The target was phosphoglycolate phosphatase from Nitrincola.

Target sequence: MSHFEMIIFDLDGTLLDTVEEVASAMNDALLESDLPGITLDQARSWVGKGAAHFLTQVLEHHQLQHAVDFDALLNLFYHHYELRSGTLSQLYPHVRESLETLRKSKRKLCVVSNKFKRGTDKVLRAHRLDHLFDDVFGGDSFEQKKPDPVAVHFLMQKHGVSPEQVLFIGDSSTDVATARNAGVEVWVVPYGYNHGEAVEKSMPDSIIDDFSVMLHRLSCA

Starting minibinder sequence: MYEEWKKYFESLSDEELKEAFKEVTQEMVEAYEKAGDPSNREEYKEKSAMYRAEYQVKREKEAQ

Modelled complex:
Amino acid sequence: MSHFEMIIFDLDGTLLDTVEEVASAMNDALLESDLPGITLDQARSWVGKGAAHFLTQVLEHHQLQHAVDFDALLNLFYHHYELRSGTLSQLYPHVRESLETLRKSKRKLCVVSNKFKRGTDKVLRAHRLDHLFDDVFGGDSFEQKKPDPVAVHFLMQKHGVSPEQVLFIGDSSTDVATARNAGVEVWVVPYGYNHGEAVEKSMPDSIIDDFSVMLHRLSCA
Amino acid sequence: MYEEWKKYFESLSDEELKEAFKEVTQEMVEAYEKAGDPSNREEYKEKSAMYRAEYQVKREKEAQ
Repeated sequence: MSHFEMIIFDLDGTLLDTVEEVASAMNDALLESDLPGITLDQARSWVGKGAAHFLTQVLEHHQLQHAVDFDALLNLFYHHYELRSGTLSQLYPHVRESLETLRKSKRKLCVVSNKFKRGTDKVLRAHRLDHLFDDVFGGDSFEQKKPDPVAVHFLMQKHGVSPEQVLFIGDSSTDVATARNAGVEVWVVPYGYNHGEAVEKSMPDSIIDDFSVMLHRLSCA
Repeated sequence: MYEEWKKYFESLSDEELKEAFKEVTQEMVEAYEKAGDPSNREEYKEKSAMYRAEYQVKREKEAQ
């Protein structure tokens, strides 16, 4: 474990509890369009696979998928999300101090999220986390998003690390699938957003209760 | 572009694919980092398509 030279983090549900601000932004867009809203629990079930997937789930739930201009509504969601980024999100326990401790090592620290790049950057800046990462990628940084391994392959090549030197830390089956597709080790937290299913069923290499456990395991080797 | 690259990679042996993957990925990295300048975005699109085509062929061969 001490041999991990690069650690890749998911954002939503891993570093930051963002579902409230994401749901609020979706409800702003829906309200502005005179469409029915969603609950926080519905948002929690639908986030994590990118904004287009989230909107698709919203519209399917309301049986509106054939009645709206999808691209216009998606752009309106992005607009409201920019306004709300960082306003209702909170760091999970131990995240900041663990990242600050890891930053002092030689390791590369990176973010790979299915949230669009500009929103990812804004949330990180709002919580003053942006300077802790060597690279940050959003769902639109490449032609494919998670679970495609392109971002992980990119980072391994850019930083000159082999798969056994990479640790992926996330909260969802999408993160586990990404790591499997890239051939890297994956640890998950149990407190995030996994589409209403226990993340243990995705068969991660480890479950870590929080970032203090992660830091302890990385220090013990 | 993607389809032409896919045909090319389909013609390679498994060993040739493994060796090509590092070079293809490196070219994508270099092109991506230049694509902040709009004049370089077409090069990135080509290198990204090349990467995606090779990765797809590797997956298909591993599934056999």

All structures here were computed, and so was every verdict on whether a change strengthened, weakened or preserved binding; nothing was measured.

We began with a candidate carrying Y2L, Y32N and Y55F, which was predicted to bind far less well than the starting design, our first template. Binder Y32, on the second helix, had rested against target F137, F142 and F154, while Y55, on the third, lay against target P149 and H153. Y2 had no lasting contact. The candidate could not be placed reliably. A small, polar asparagine seems a poor partner for those phenylalanines, but the changes came together, so that is an inference.

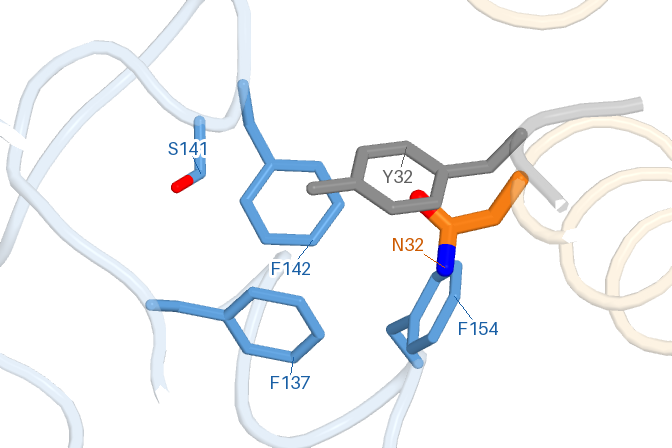
Y32N is laid onto the earlier design's pose beside target F137, S141, F142 and F154, with the old side chain gray, the new one orange and the target's residues blue. Only one of the repeated predictions is pictured each time, with dashes for its possible hydrogen bonds; some don't hold up in repeat predictions, and the text doesn't count them.

Next came E23K, Q26K, G36P and E54S, and the computed affinity improved on the template. Of these binder positions, only 26 had a steady contact: the glutamine hydrogen-bonded to target Q157, and the lysine merely leaned against it. Binder R52 also lost touch with target E143. The contacts don't explain the gain, though proline may have stiffened the loop at 36. This candidate became the template, with all four changes.

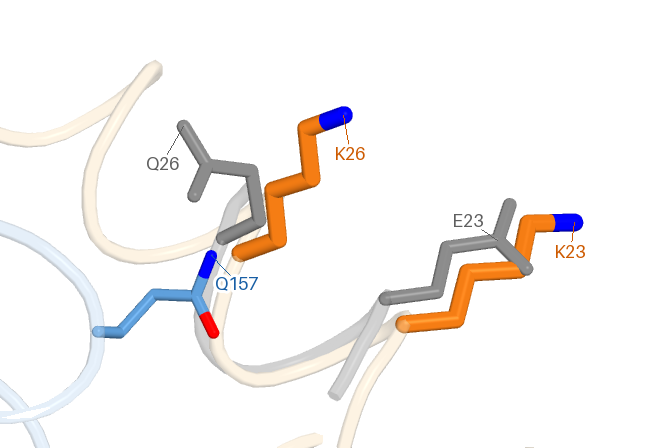
Q26K and E23K are shown with target Q157.

Introducing T25I, V29F, Y32F and Y55F sharply lowered the predicted affinity, and the model found no convincing placement. On the binder's second helix, T25 had touched target H153 and Q157, and V29 had fitted against target F154, Q157 and K158. Both grew larger while the two tyrosines lost their hydroxyls, so either crowding or lost polarity could have been responsible.

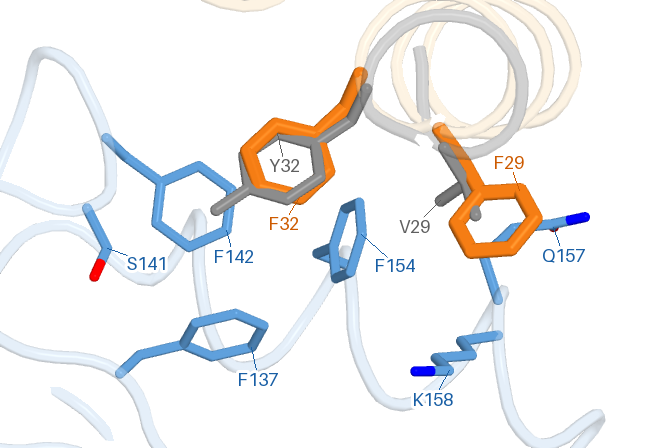
Y32F and V29F appear with target F137, F142, F154, Q157 and K158.

The combination of K26R, M28L, Y51L and Y55I seemed to hurt modelled binding badly, leaving the binder's position uncertain. In the template, binder K26 met target Q157 and M28 met target V150. Y51, on the third helix, covered target V150 and H153 and hydrogen-bonded to that histidine. Leucine cannot make that bond, and with Y55 also replaced, the candidate gave up both tyrosine rings beside H153.

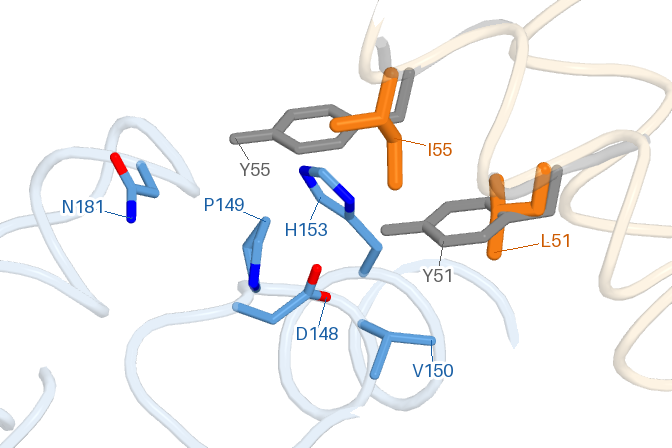
Y51L and Y55I are laid onto the earlier design's pose near target P149, V150 and H153.

The binder with F21Y, K26I, S48A and Y51R was predicted to underperform the template by a wide margin. Here we had new contacts to inspect. Binder Y21 kept the phenylalanine's contact with target H153 and added a hydrogen bond, I26 still touched target Q157, and A48 lost the serine's faint contact with target E143. R51 stayed against target V150 and formed a salt bridge with target D148, but left H153.

Elsewhere, binder R52 reached target Q144, Y55 traded target H153 for D148, and Y32 lost target F137. The new polar bonds apparently could not make up for the disturbed ring contacts.

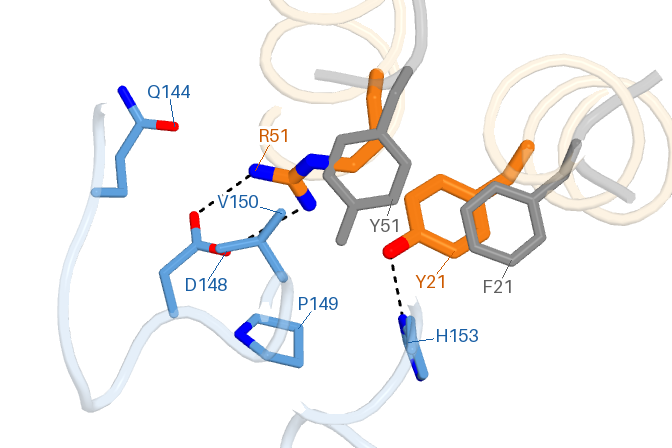
Y51R and F21Y are shown with target D148, V150 and H153.

For F21S, Y32K, E33A and Y51W, the computed affinity fell steeply, and no dependable complex emerged. Binder E33, on the second helix, had formed a salt bridge with target K158, which alanine cannot do. The candidate also stripped a ring from beside target H153, brought a charge to the target's phenylalanine patch and enlarged position 51. Any of these might have been costly.

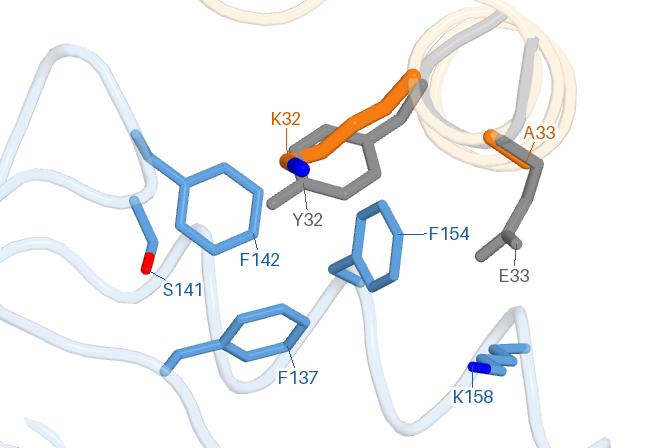
Y32K and E33A are laid onto the earlier design's pose near target F137, F142, F154 and K158.

Putting F21M, T25I and Y44H into the binder greatly reduced its predicted affinity. I25 kept the threonine's contacts with target H153 and Q157, but M21 no longer held H153, and H44, on the third helix, lost the tyrosine's light touch on target F142. Binder Y32 again slipped off target F137. Binder S48 gained a hydrogen bond to target E143, Y51 gained one to the backbone of target V150, and R52 reached target Q144. Once more, added polar contacts did not seem to offset lost aromatic ones.

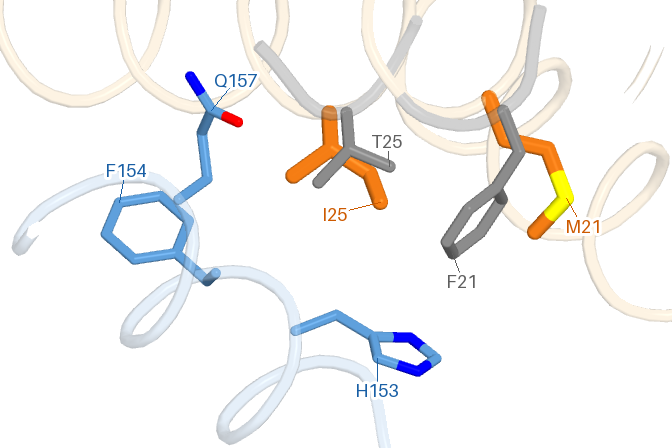
T25I and F21M appear with target H153, F154 and Q157.

The changes K7E, Y32L, S39E and K61R looked very damaging to modelled binding, and the candidate could not be docked with any certainty. Among the replaced binder residues, only Y32 had steady contacts, making it the natural suspect. Leucine is hydrophobic, but it lacks the broad, flat face that suits the target's phenylalanines. The other changes altered charge or shape away from the interface and could also have contributed.

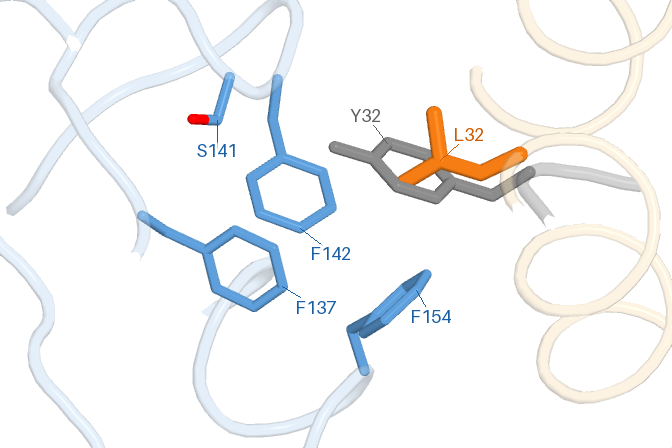
Y32L is shown with target F137, S141, F142 and F154.

A candidate with K22R, Y51F and Y55F was predicted to fall far short of the template, with no trustworthy binding position. Binder K22 had only grazed target Q157. Both rings beside target H153 survived, but their hydroxyls were gone, including the one Y51 could offer to that histidine. This suggests that a ring alone was not enough at one or both positions, although K22R was not tested separately.

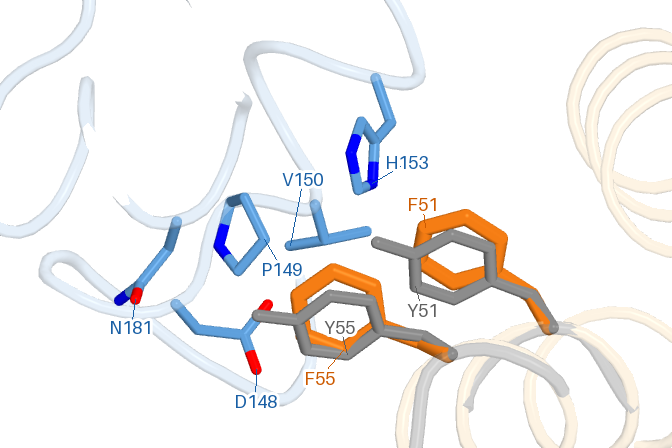
Y51F and Y55F are laid onto the earlier design's pose near target P149, V150 and H153.

With K26H, Y32L, Y51W and Y55D, the expected affinity dropped far below the template's, and the complex was again ill defined. Besides changing the binder residue next to target Q157, this replaced all the tyrosines in firm contact with the target. Aspartate offers little surface to target P149, and it might also have been repelled by nearby target D148.

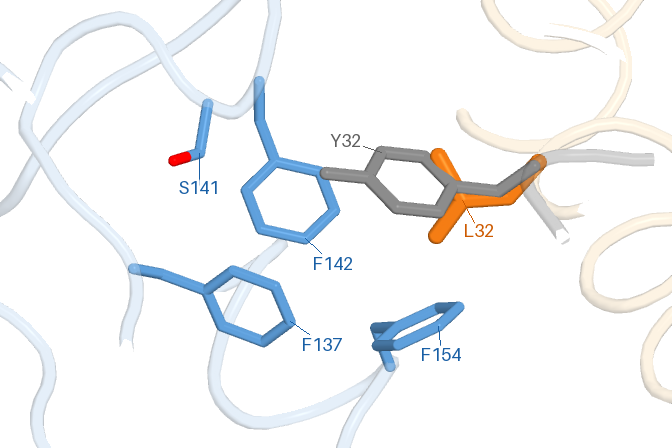
Y32L appears beside target F137, S141, F142 and F154.

Introducing V29F, Y32W, S48H and Y55S cut the predicted affinity heavily and left no credible placement. Binder positions 29 and 32 sit about a helical turn apart, and both had touched target F154, so enlarging them together may have overfilled that space. Meanwhile, position 48 grew beside target E143, and 55 lost the ring that had covered target P149 and H153.

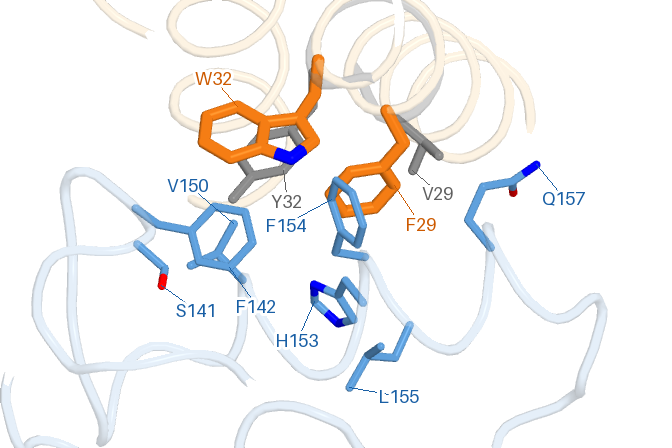
Y32W and V29F are laid onto the earlier design's pose near target F142, H153, F154 and Q157.

The Y44Q change, on its own, seemed to do great harm to modelled binding, and the model could no longer settle on a complex. Binder Y44 had only brushed target F142, hardly enough to explain such a loss. Perhaps its large ring braced the binder's own helices or shielded the edge of the hydrophobic patch. Either idea would also fit the earlier candidate with the smaller histidine there.

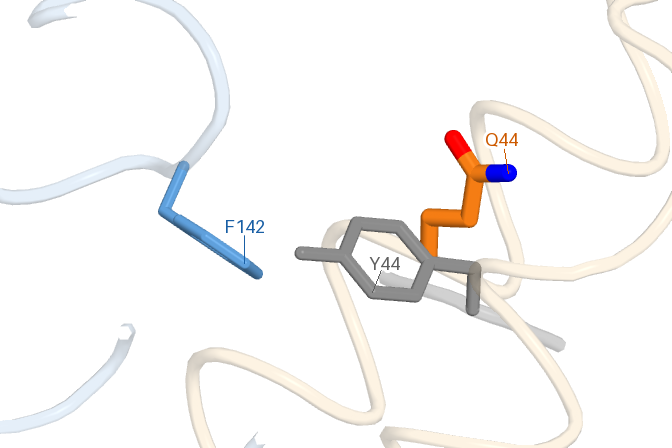
Y44Q is shown with target F142.

The binder with V29I, S48N and Y55S was expected to trail the template by a long way, and its placement was unreliable. The first two changes modestly enlarged side chains facing target F154 and E143, respectively. The third again removed the ring from beside target P149 and H153. That looks like the more drastic step, but a tight fit at 29 or 48 remains possible.

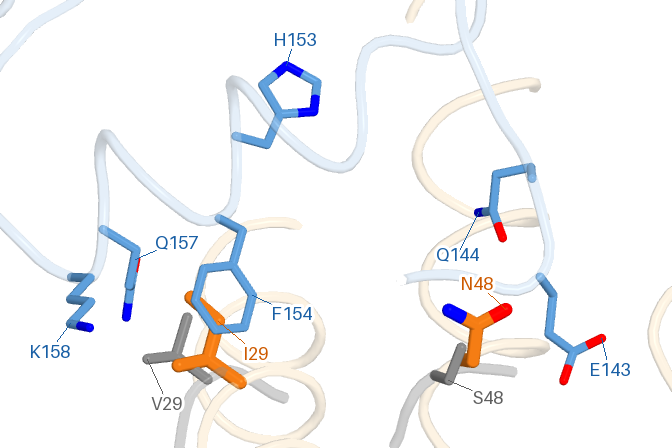
V29I and S48N appear with target E143, F154, Q157 and K158.

For W5Y, E19A and N40E, the computed affinity rose above the template's. These sit on the binder's first helix, second helix and a loop, and none held a steady target contact before or after. Yet binder R52 gained a salt bridge with target D148, and E33 nestled against target K158, while K26 and V29 let go of target Q157. The binder may have settled a little differently, though we cannot credit any one change. All three went into the new template.

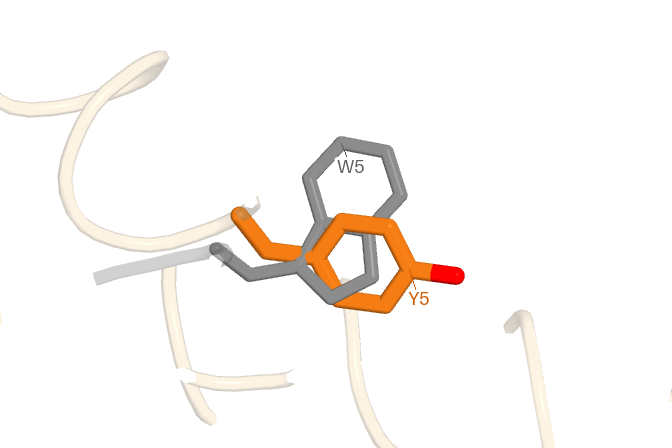
W5Y is shown, with no target residue close enough to be drawn.

Introducing R41S into that template raised its predicted affinity. Neither arginine nor serine at this binder loop position had a lasting target contact, so the contacts offer no explanation. A small polar residue may simply have suited the loop better, or removing the positive charge may have helped. R41S was carried forward.

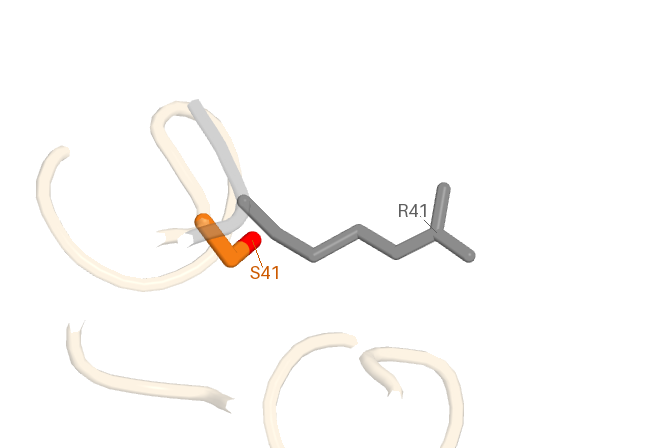
R41S is shown, with no target residue within drawing range.

Together, M28V, Y44L and Y55N seemed to hurt modelled binding severely, and no clear binding position remained. Valine shortened the binder side chain that had reached target V150, leucine replaced the ring near target F142, and asparagine replaced the one against target P149 and H153. The earlier Y44Q result made position 44 a suspect, but all three losses of bulk could have mattered.

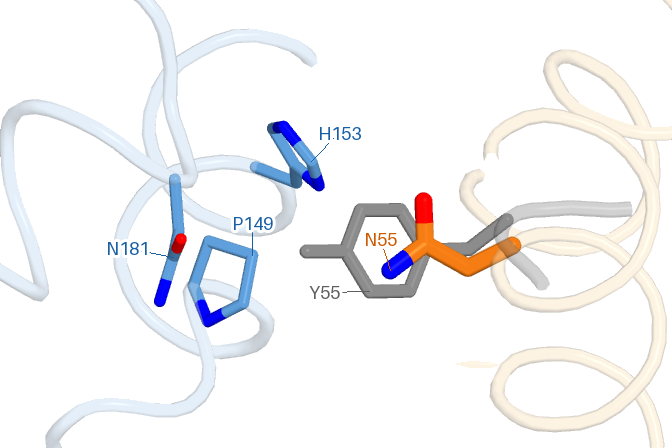
Y55N appears with target P149, H153 and N181.

The binder with F21K was predicted to underperform the template. On the second helix, binder F21 had lain against target H153. Lysine made no steady contact, and binder T25 lost its hold on H153 as well. Since methionine had also let go there while tyrosine had held on, a flat ring probably suits this histidine better than a flexible chain. The template kept F21.

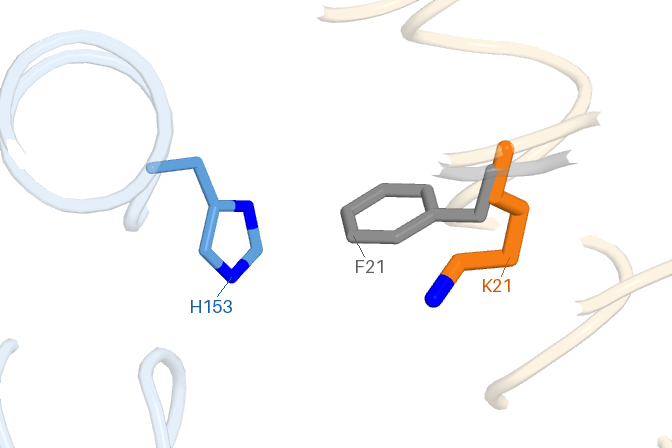
F21K is shown with target H153.

The best design overall was therefore the R41S template, which also carried W5Y, E19A, E23K, Q26K, G36P, N40E and E54S. It was predicted to bind far better than the starting design, with a confidently modelled interface.

Final sequence: MYEEYKKYFESLSDEELKAAFKKVTKEMVEAYEKAPDPSESEEYKEKSAMYRASYQVKREKEAQ

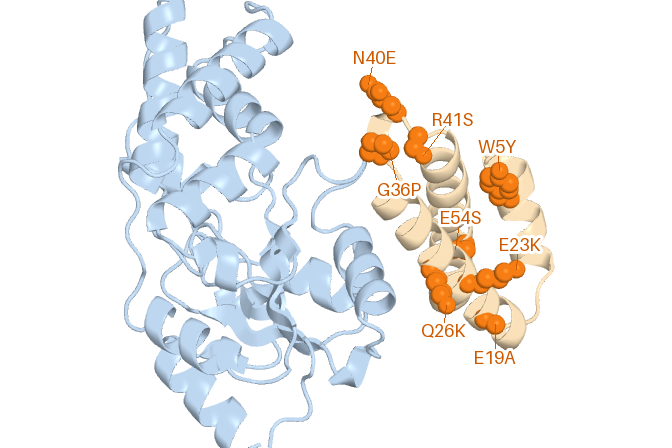
The whole final complex is shown with the target pale blue, the binder pale orange and the side chains that differ from the start as orange spheres.

So what did this target want? The predictions favored rings around target H153: phenylalanine at binder position 21 and tyrosines at 51 and 55, with Y51 hydrogen-bonding to the histidine and Y55 covering target P149. They also favored tyrosine at 32, against target F137, F142 and F154, where in the final model it hydrogen-bonded to the backbone of target S141. Binder T25 and V29 supplied compact side chains beside target H153 and F154, and M28 reached target V150. At the rim, binder E33 paired with target K158, despite the like charge of nearby target D135, and R52 paired with target D148.

The predictions argued against replacing the interface tyrosines, enlarging position 29, or trading ring contacts for extra polar bonds, though these lessons came from combined changes. The cleanest evidence was for keeping F21 and the seemingly peripheral Y44, and for serine over arginine at 41. The computed gains came from leaving the aromatic core intact and adjusting the binder's loops and the helix positions outside that core.